The target is 2-aminomuconate deaminase from Burkholderiales.

Target sequence: MTPAPAPLANYSDVRRSGQQLYVSGTTARLADGVAGVTVGPAGAKTYDVGAQTDVILQKIDTALRPHGSSVGRCVAMTCYLVDMADFAAFNEAYNRWFPPQVVTPTRTCVAVLALPHPDMRVEITAIAGLPERDEGPGTSD

Starting minibinder sequence: SEELAKKRRKQMLKIAKQAEKQGKPVIQVYAENNGGTLTEKQLRIYANTMKRLRKMAKAKGIKPLDLN

A model of the two together, with the target as the first chain:
């Protein structure tokens, strides 16, 4: 019966510094709850960590596009899991976004004790590059 | 409405089959079919529709990709 977490502090979704964009920690939270959660008859929850990972990476891509960037321009990813037993499902989903034929970002993946809501199994923060000046603004891949 | 939800499920199954063939995440193919990014509303549609498809598949004892 715990109340919903208080709103997080004031912060930017994406902050530019020089030629880099810094993306705030992103979770699978949507307006009506966290994605990838199934509640069974007795109230027990199961989690689709792959679905949470996909929602997160899509949200990061969406957040970057107004700045002329995209998830494909990410250079560094820090991934937080609440349970490393979820690593295989997380990694399988993640790798579909960064197949071997693309230039992949660096990655750190670690376990943490908790995220701001118990339904969140994954959180990702990212640093992305901007297009080079002499290329001009372009569409993201 | 139930008609809108059924339409969304059929669309998402088609997208999921495309994604399987392409080796891409379903949500990414959904985004590509909608101009490259997804709004908050489209993310809600995705999440609700995928949850419904998984529930329907479980009730039938099959995988979501095997639904009609």
């Amino acid at each position: 019966m715990t109340p919903a977490p208080a709103p997080l502090a004031n912060y930017s979704d994406v902050r530019r510094s020089g030629q880099q964009l810094y993306v705030s920690g992103t979770t699978a939270r949507l307006a009506d709850g966290v994605a990838g959660v199934t509640v069974g008859p007795a109230g027990a929850k199961t989690y689709d960590v792959g679905a949470q990972t996909d929602v997160i990476l899509q949200k990061i891509d969406t957040a970057l596009r107004p700045h002329g960037s995209s998830v494909g321009r990410c250079v560094a990813m820090t991934c937080y899991l609440v349970d490393m037993a979820d690593f295989a499902a997380f990694n399988e989903a993640y790798n579909r976004w960064f197949p071997p034929q693309v230039v992949t970002p660096t990655r750190t993946c670690v376990a943490v004790l908790a995220l701001p809501h118990p339904d969140m199994r994954v959180e990702i923060t990212a640093i992305a590059g901007l297009p080079e000046r002499d290329e001009g603004p372009g569409t993201s891949d | 409405s139930e008609e809108l939800a059924k339409k969304r499920r059929k669309q998402m199954l088609k997208i999921a089959k495309q994604a399987e063939k392409q080796g891409k995440p379903v949500i990414q193919v959904y985004a590509e079919n909608n101009g490259g990014t997804l709004t908050e509303k489209q993310l809600r549609i995705y999440a609700n529709t995928m949850k419904r498809l998984r529930k329907m598949a479980k009730a039938k004892g099959i995988k979501p990709l095997d639904l009609n």

The structures and binding effects described here may be plausible, but all are computed and none is measured.

## R44W

Q: What happens when R44, in the binder's third helix, becomes tryptophan?

A: R44W is predicted to be neutral. Tryptophan rests against the target's L30 and D32, just as arginine does, which suggests that a positive charge is not essential here. The starting sequence remains the working design.

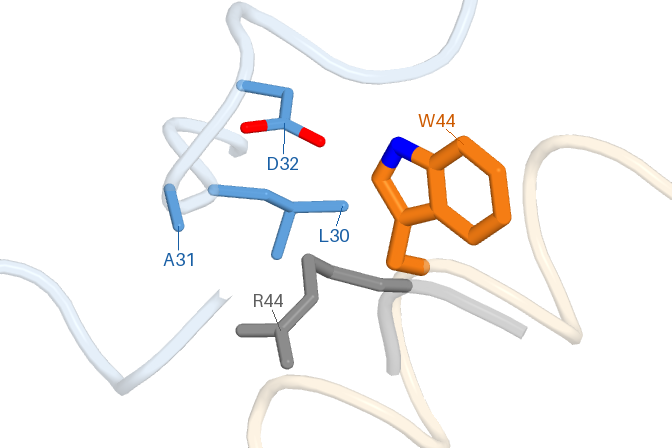
R44W beside target L30, A31 and D32, with the old side chain in gray, the new one in orange and target residues in blue. Each close-up shows one of several predicted models, with close polar atoms joined by dashes; a bond that most other predictions lack is treated as absent in the text.

## E40D

Q: How much can it matter that E40D shortens an acidic side chain in the same helix by one carbon?

A: The variant is predicted to bind far more tightly. Aspartate keeps glutamate's hydrogen bond to the backbone of target A31 and also nestles against target L30 and A31, while binder L43 gains contact with target V55. The shorter side chain may draw the helix closer to this loop. E40D enters the working design.

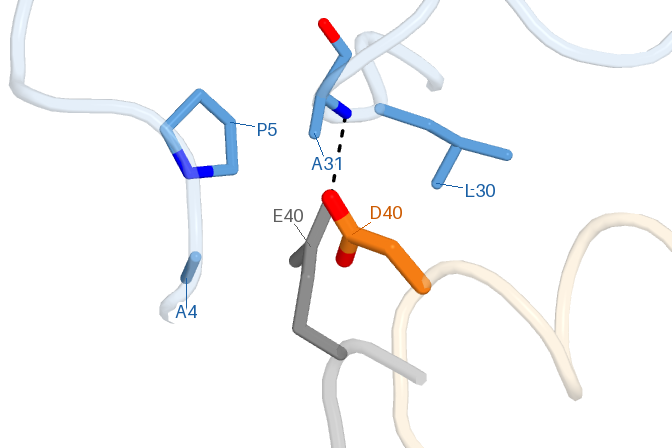
E40D with target A4, P5, L30 and A31.

## T39I

Q: What about T39I, in the binder loop just before that helix?

A: It is predicted to be strongly deleterious. T39 has no stable contact with the target, yet the variant cannot be placed reliably, so contacts offer no explanation. Threonine often caps the start of a helix with its hydroxyl, and isoleucine may remove such support. T39 stays.

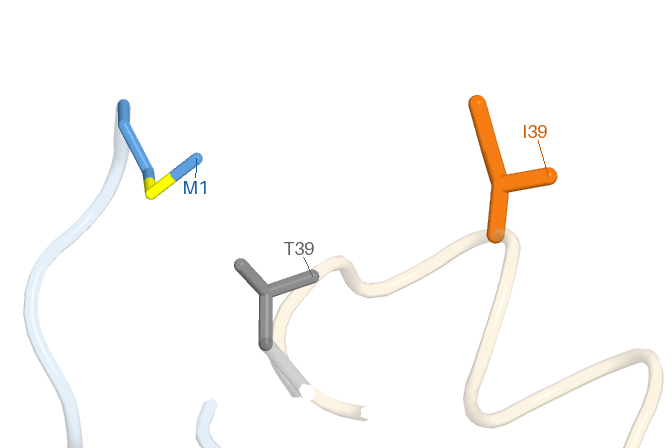
T39I laid onto the earlier design's pose, near target M1.

## P25G

Q: How does the binder respond to P25G, in the loop leading into its second helix?

A: The substitution is predicted to weaken binding greatly. Proline lies against target R96 and W97, whereas glycine only grazes R96. Binder I27 also loses target V55, and a new hydrogen bond from the binder's G36 backbone to target R65 does not compensate. The proline ring probably supplies both a fitted surface and rigidity, and it is retained.

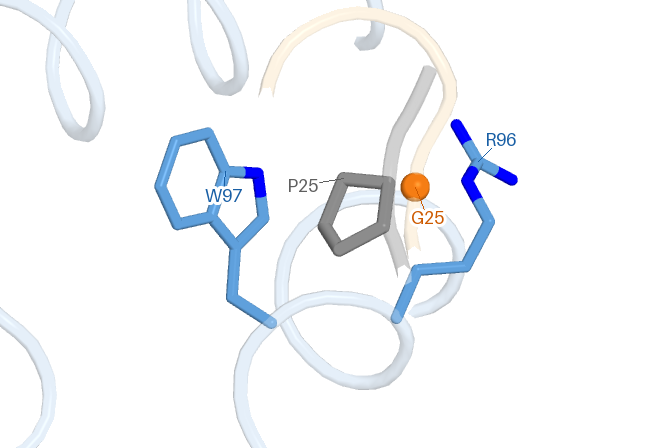
P25G next to target R96 and W97.

## T37Y

Q: What follows when T37Y puts an aromatic ring in the loop between the binder's second and third helices?

A: Binding is predicted to strengthen. Tyrosine keeps threonine's contact with target T62 and reaches target M1, while binder A31 meets target Q58. In exchange, binder D40 sits less snugly against target A31, and binder R44 loses hydrogen bonds to the backbone of target G33 and V34. Which shift drives the gain is unclear. T37Y is carried forward.

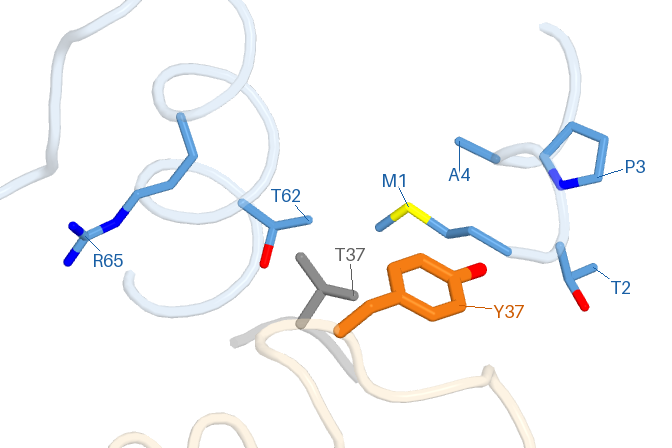
T37Y among target M1, T2, P3, A4, T62 and R65.

## L43F

Q: Does a larger hydrophobic residue in the binder's third helix, L43F, change anything?

A: The effect is predicted to be neutral. Leucine touches target L30 and V55. Phenylalanine adds target Q58 and K59, and the binder's G36 backbone gains a hydrogen bond to target T62. A wider footprint need not be a better one, and the working design keeps leucine.

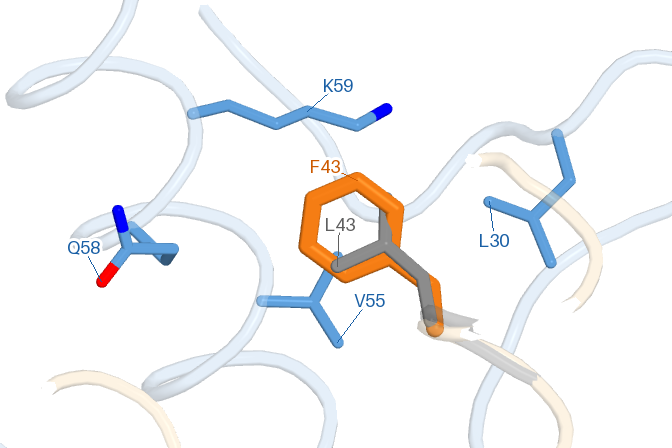
L43F with target L30, V55, Q58 and K59.

## D40V

Q: Suppose the binder's D40 becomes a small hydrophobic residue. How does D40V fare?

A: It is predicted to bind far more weakly. Aspartate leans on target L30 and hydrogen-bonds to the backbone of target A31, but the valine variant yields no dependable binding arrangement. Valine's side chain cannot form that bond, and its branching suits helices poorly; either could contribute. D40 is kept.

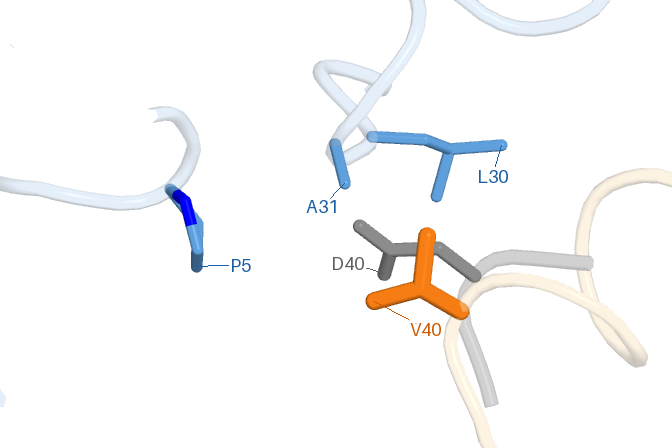
D40V near target P5, L30 and A31.

## P25W

Q: What does the largest side chain do in the loop before the binder's second helix, as P25W?

A: This substitution is predicted to be highly deleterious. Proline's fit against target R96 and W97 gives way to a complex too uncertain to interpret. Since glycine also does badly, the position seems to depend on proline's particular shape or backbone constraint. The working design is unchanged.

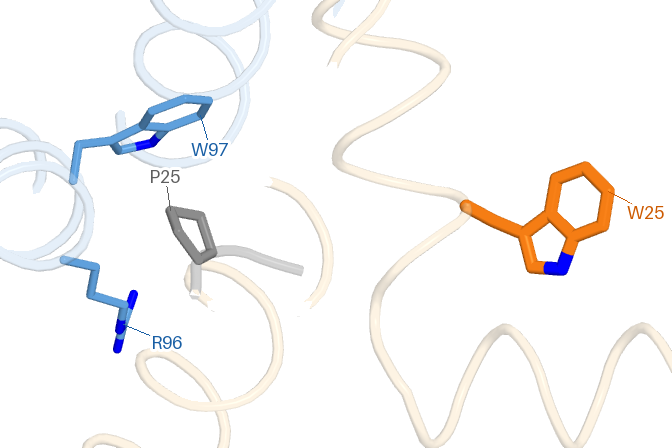
P25W superimposed on the earlier design's pose, with target R96 and W97.

## Q28Y

Q: In the binder's second helix, what comes of trading an amide for an aromatic ring with Q28Y?

A: Binding is predicted to weaken sharply. Glutamine rests on target W97, while the tyrosine variant has no trustworthy placement. A rigid ring may not fit where a slender, flexible side chain does. Q28 remains.

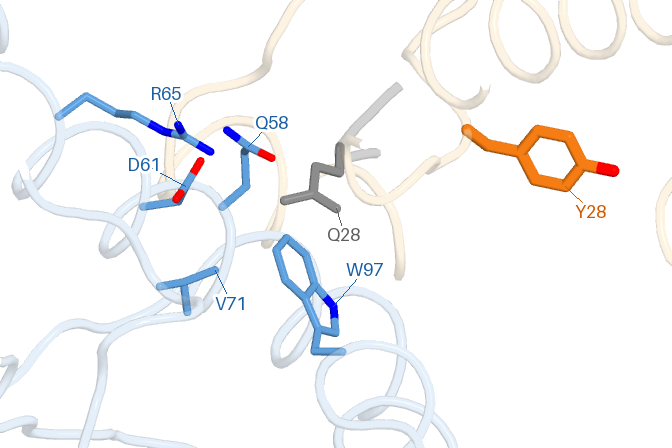
Q28Y overlaid on the earlier design's pose, with target Q58, D61, R65, V71 and W97.

## I27T

Q: One residue earlier, I27T makes the side chain smaller and more polar. What is the result?

A: The variant is predicted to bind much more weakly. Isoleucine sits among target D54, V55, Q58 and W97, but threonine retains only Q58, to which it hydrogen-bonds. Other contacts shift both ways: the binder's Q28 backbone bonds to target Q58, for example, while binder Y37 loses target M1. The new hydrogen bonds apparently cannot replace a well-fitted hydrophobic group, so I27 stays.

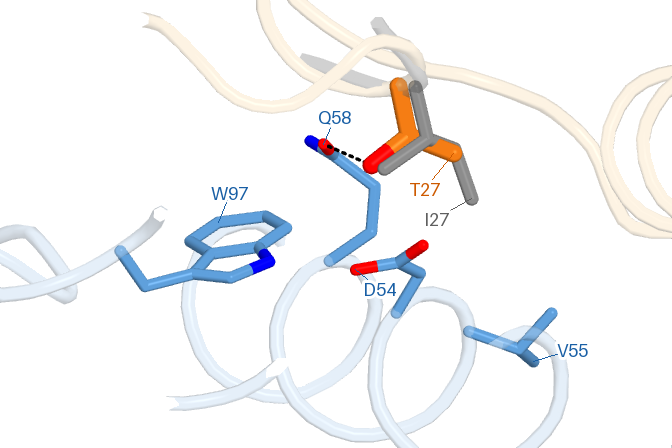
I27T amid target D54, V55, Q58 and W97.

## A16Q

Q: Turning to the binder's first helix, what does A16Q do?

A: It is predicted to be deleterious. Neither residue makes lasting contact with the target. Elsewhere, binder Y37 loses target M1 and binder R44 gains a hydrogen bond to the backbone of target G33. These shifts do not clearly explain the outcome, which may reflect the binder's own folding. Alanine is retained.

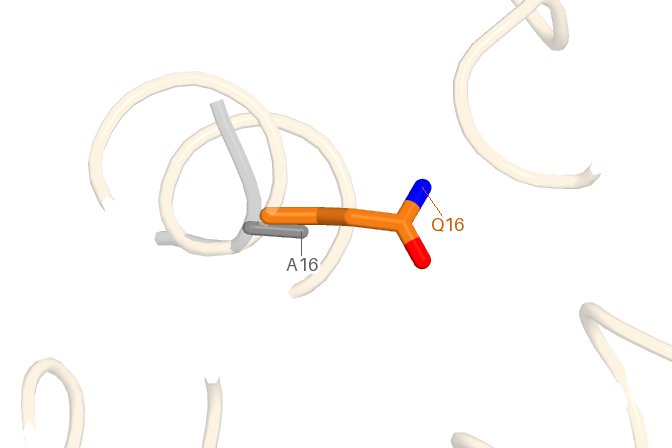
A16Q, with no target residue close enough to be drawn.

## Q28S

Q: How does a small polar residue serve in the binder's second helix, as Q28S?

A: This variant is predicted to bind more weakly. Serine still touches target W97, but binder A31 loses target Q58, even as binder R44 gains a bond to the backbone of target G33. Serine may fill the space beside W97 less completely than glutamine. The substitution is set aside.

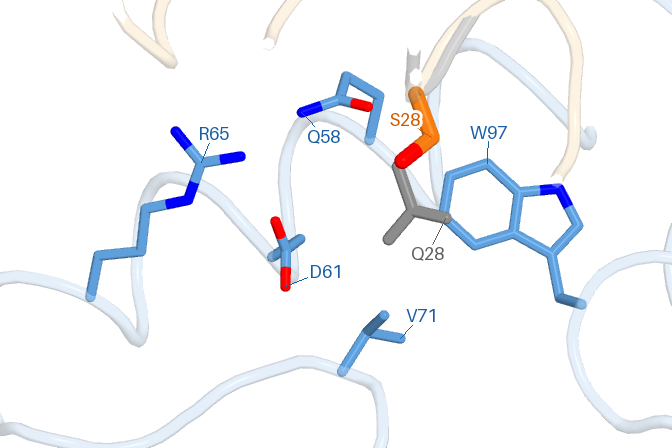
Q28S with target Q58, D61, R65, V71 and W97.

## K51S

Q: Farther along the binder's third helix, K51S replaces a long, charged side chain with a short hydroxyl-bearing one. What happens?

A: K51S is predicted to be beneficial. Lysine touches and hydrogen-bonds to target T38, whereas serine does both with target D48. Binder R44 also regains its bond to the backbone of target G33, though binder A31 loses target Q58. A short side chain may give up less freedom in forming its hydrogen bond. K51S joins E40D and T37Y in the working design.

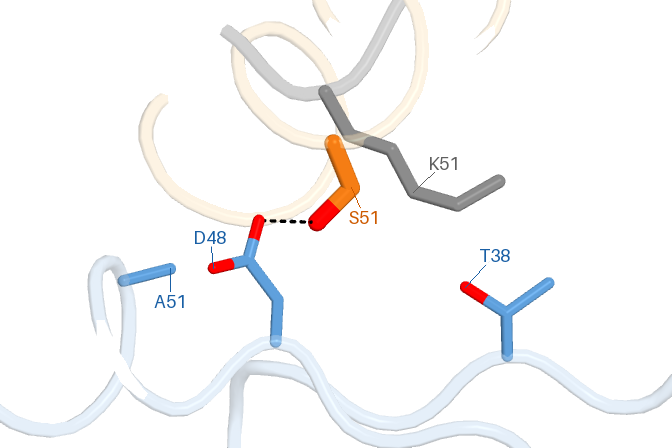
K51S beside target T38, D48 and A51.

## I27Y

Q: What if the binder's second helix gains bulk through I27Y?

A: The change is predicted to weaken binding severely. Isoleucine fits against target D54, V55, Q58 and W97, but with tyrosine no convincing complex emerges. Taken with I27T, this suggests a site that prefers a hydrophobic side chain of moderate size. Isoleucine keeps its place.

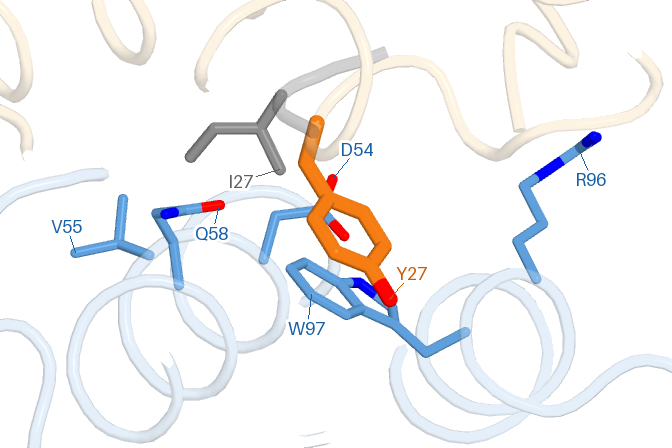
I27Y laid onto the earlier design's pose, with target D54, V55, Q58, R96 and W97.

## E20M

Q: Does removing a negative charge from the binder's first helix, with E20M, make a difference?

A: Predicted binding is essentially unchanged. Neither glutamate nor methionine engages the target consistently, which probably explains the tolerance. Binder R44 settles against target D32 without evident benefit, and the working design keeps E20.

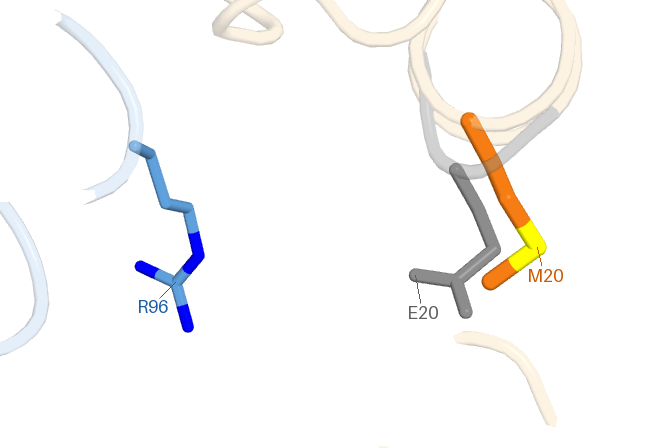
E20M near target R96.

## R44N

Q: Back in the binder's third helix, what is the effect of a short, uncharged amide, R44N?

A: It is predicted to be neutral. In the working design, arginine touches target L30, forms a salt bridge with target D32 and bonds to the backbone of target G33. Asparagine keeps only L30, while binder D40 gains packing against target A31. As tryptophan is also tolerated, arginine's polar contacts seem to add little, perhaps because water competes for them. R44N is not carried forward.

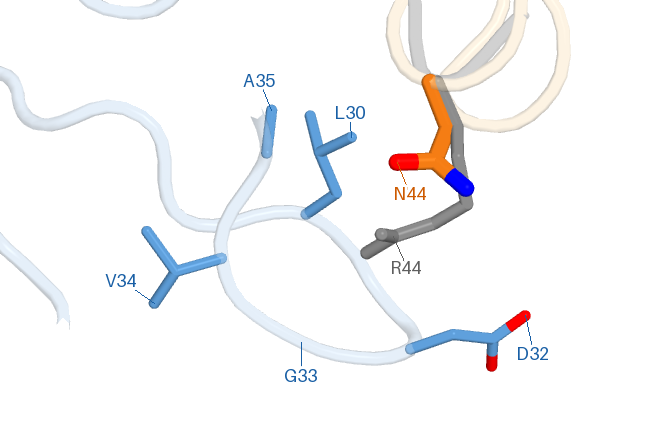
R44N alongside target L30, D32, G33, V34 and A35.

## D40Y

Q: How does an aromatic residue fare near the start of that helix, as D40Y?

A: The substitution is predicted to weaken binding. Tyrosine spreads across target A4, P5, L30, A31 and K59, but lacks aspartate's hydrogen bond to the target's A31 backbone. Considering glutamate and valine too, the position appears to favor that bond made by a short side chain. D40 stays.

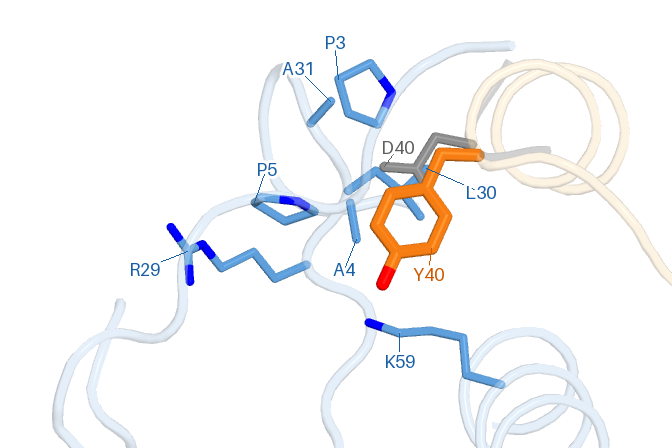
D40Y among target P3, A4, P5, R29, L30, A31 and K59.

## Q28W

Q: What does tryptophan bring to the binder's second helix in Q28W?

A: The variant is predicted to bind far more weakly. Where glutamine lies against target W97, tryptophan merely brushes W97 and target Q58, and binder I27 loses target V55. The bulk may push the helix out of position, which would also fit Q28Y. Glutamine is retained.

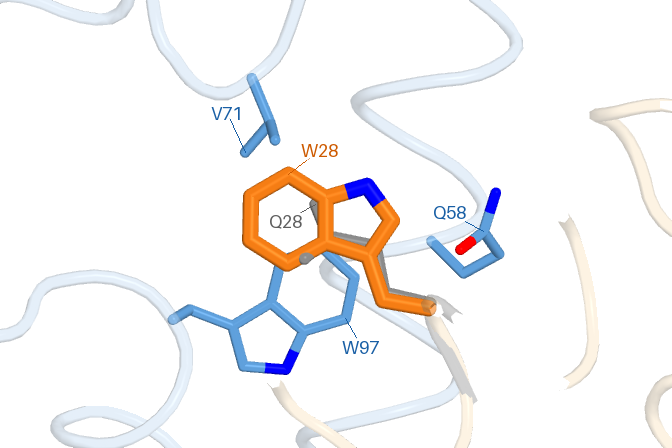
Q28W with target Q58, V71 and W97.

## Y37A

Q: What happens when Y37A trims the binder's loop tyrosine to a methyl group?

A: The substitution is predicted to be neutral. In this working design, tyrosine contacts target T62 but no longer target M1, and alanine scarcely reaches T62. The ring thus seems dispensable here, and the earlier gain from T37Y may owe something to removing threonine. The working design keeps Y37.

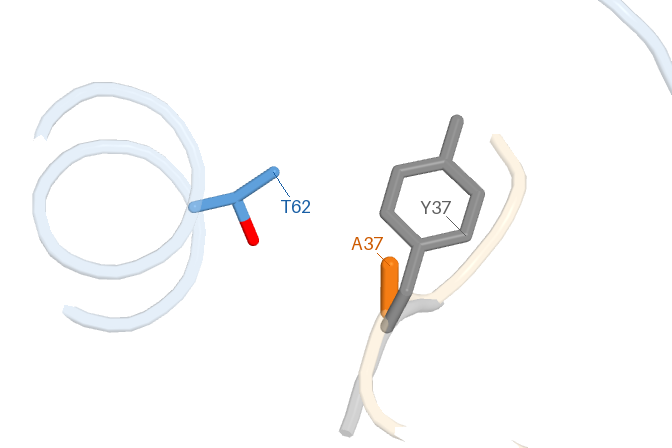
Y37A beside target T62.

## What the target favors

The best design overall carries T37Y, E40D and K51S. It is predicted to bind far more tightly than the starting design, and its interface is modelled with confidence.

Final sequence: SEELAKKRRKQMLKIAKQAEKQGKPVIQVYAENNGGYLTDKQLRIYANTMSRLRKMAKAKGIKPLDLN

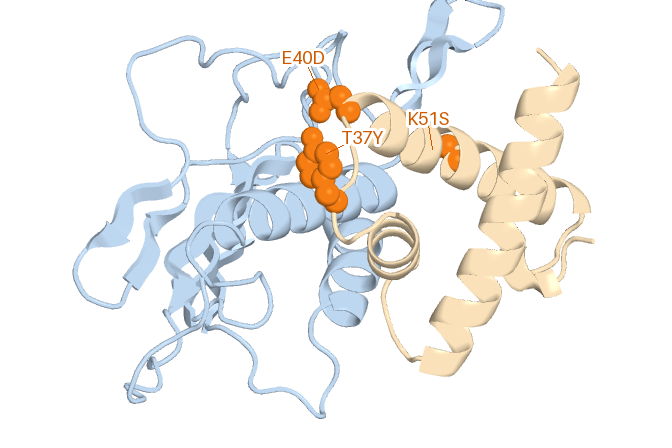
The whole final complex, with the target in pale blue, the binder in pale orange and the side chains that differ from the start as orange spheres.

The predictions favor a close fit around target W97. That means proline at binder position 25 against target R96 and W97, isoleucine at 27 among target D54, V55, Q58 and W97, and glutamine at 28 beside W97. Every replacement tried at these positions, smaller or larger, is predicted to weaken binding.

Along the binder's third helix, they favor short hydrogen-bonding side chains: aspartate at 40 for the backbone of target A31, and serine at 51 for target D48. Binder Y46 hydrogen-bonds to target D54, and binder R54 forms a salt bridge with target D48, though no variant tests either. Binder position 43 accepts leucine or phenylalanine, and positions 20, 37 and 44 allow some variety.

The changes to avoid in the binder are aromatic bulk at 25, 27, 28 or 40, shrinking 25, 27 or 28, and giving up the hydrogen bond at 40. The predictions also favor keeping binder T39 and A16, where the substitutions tried are costly even though neither residue steadily touches the target.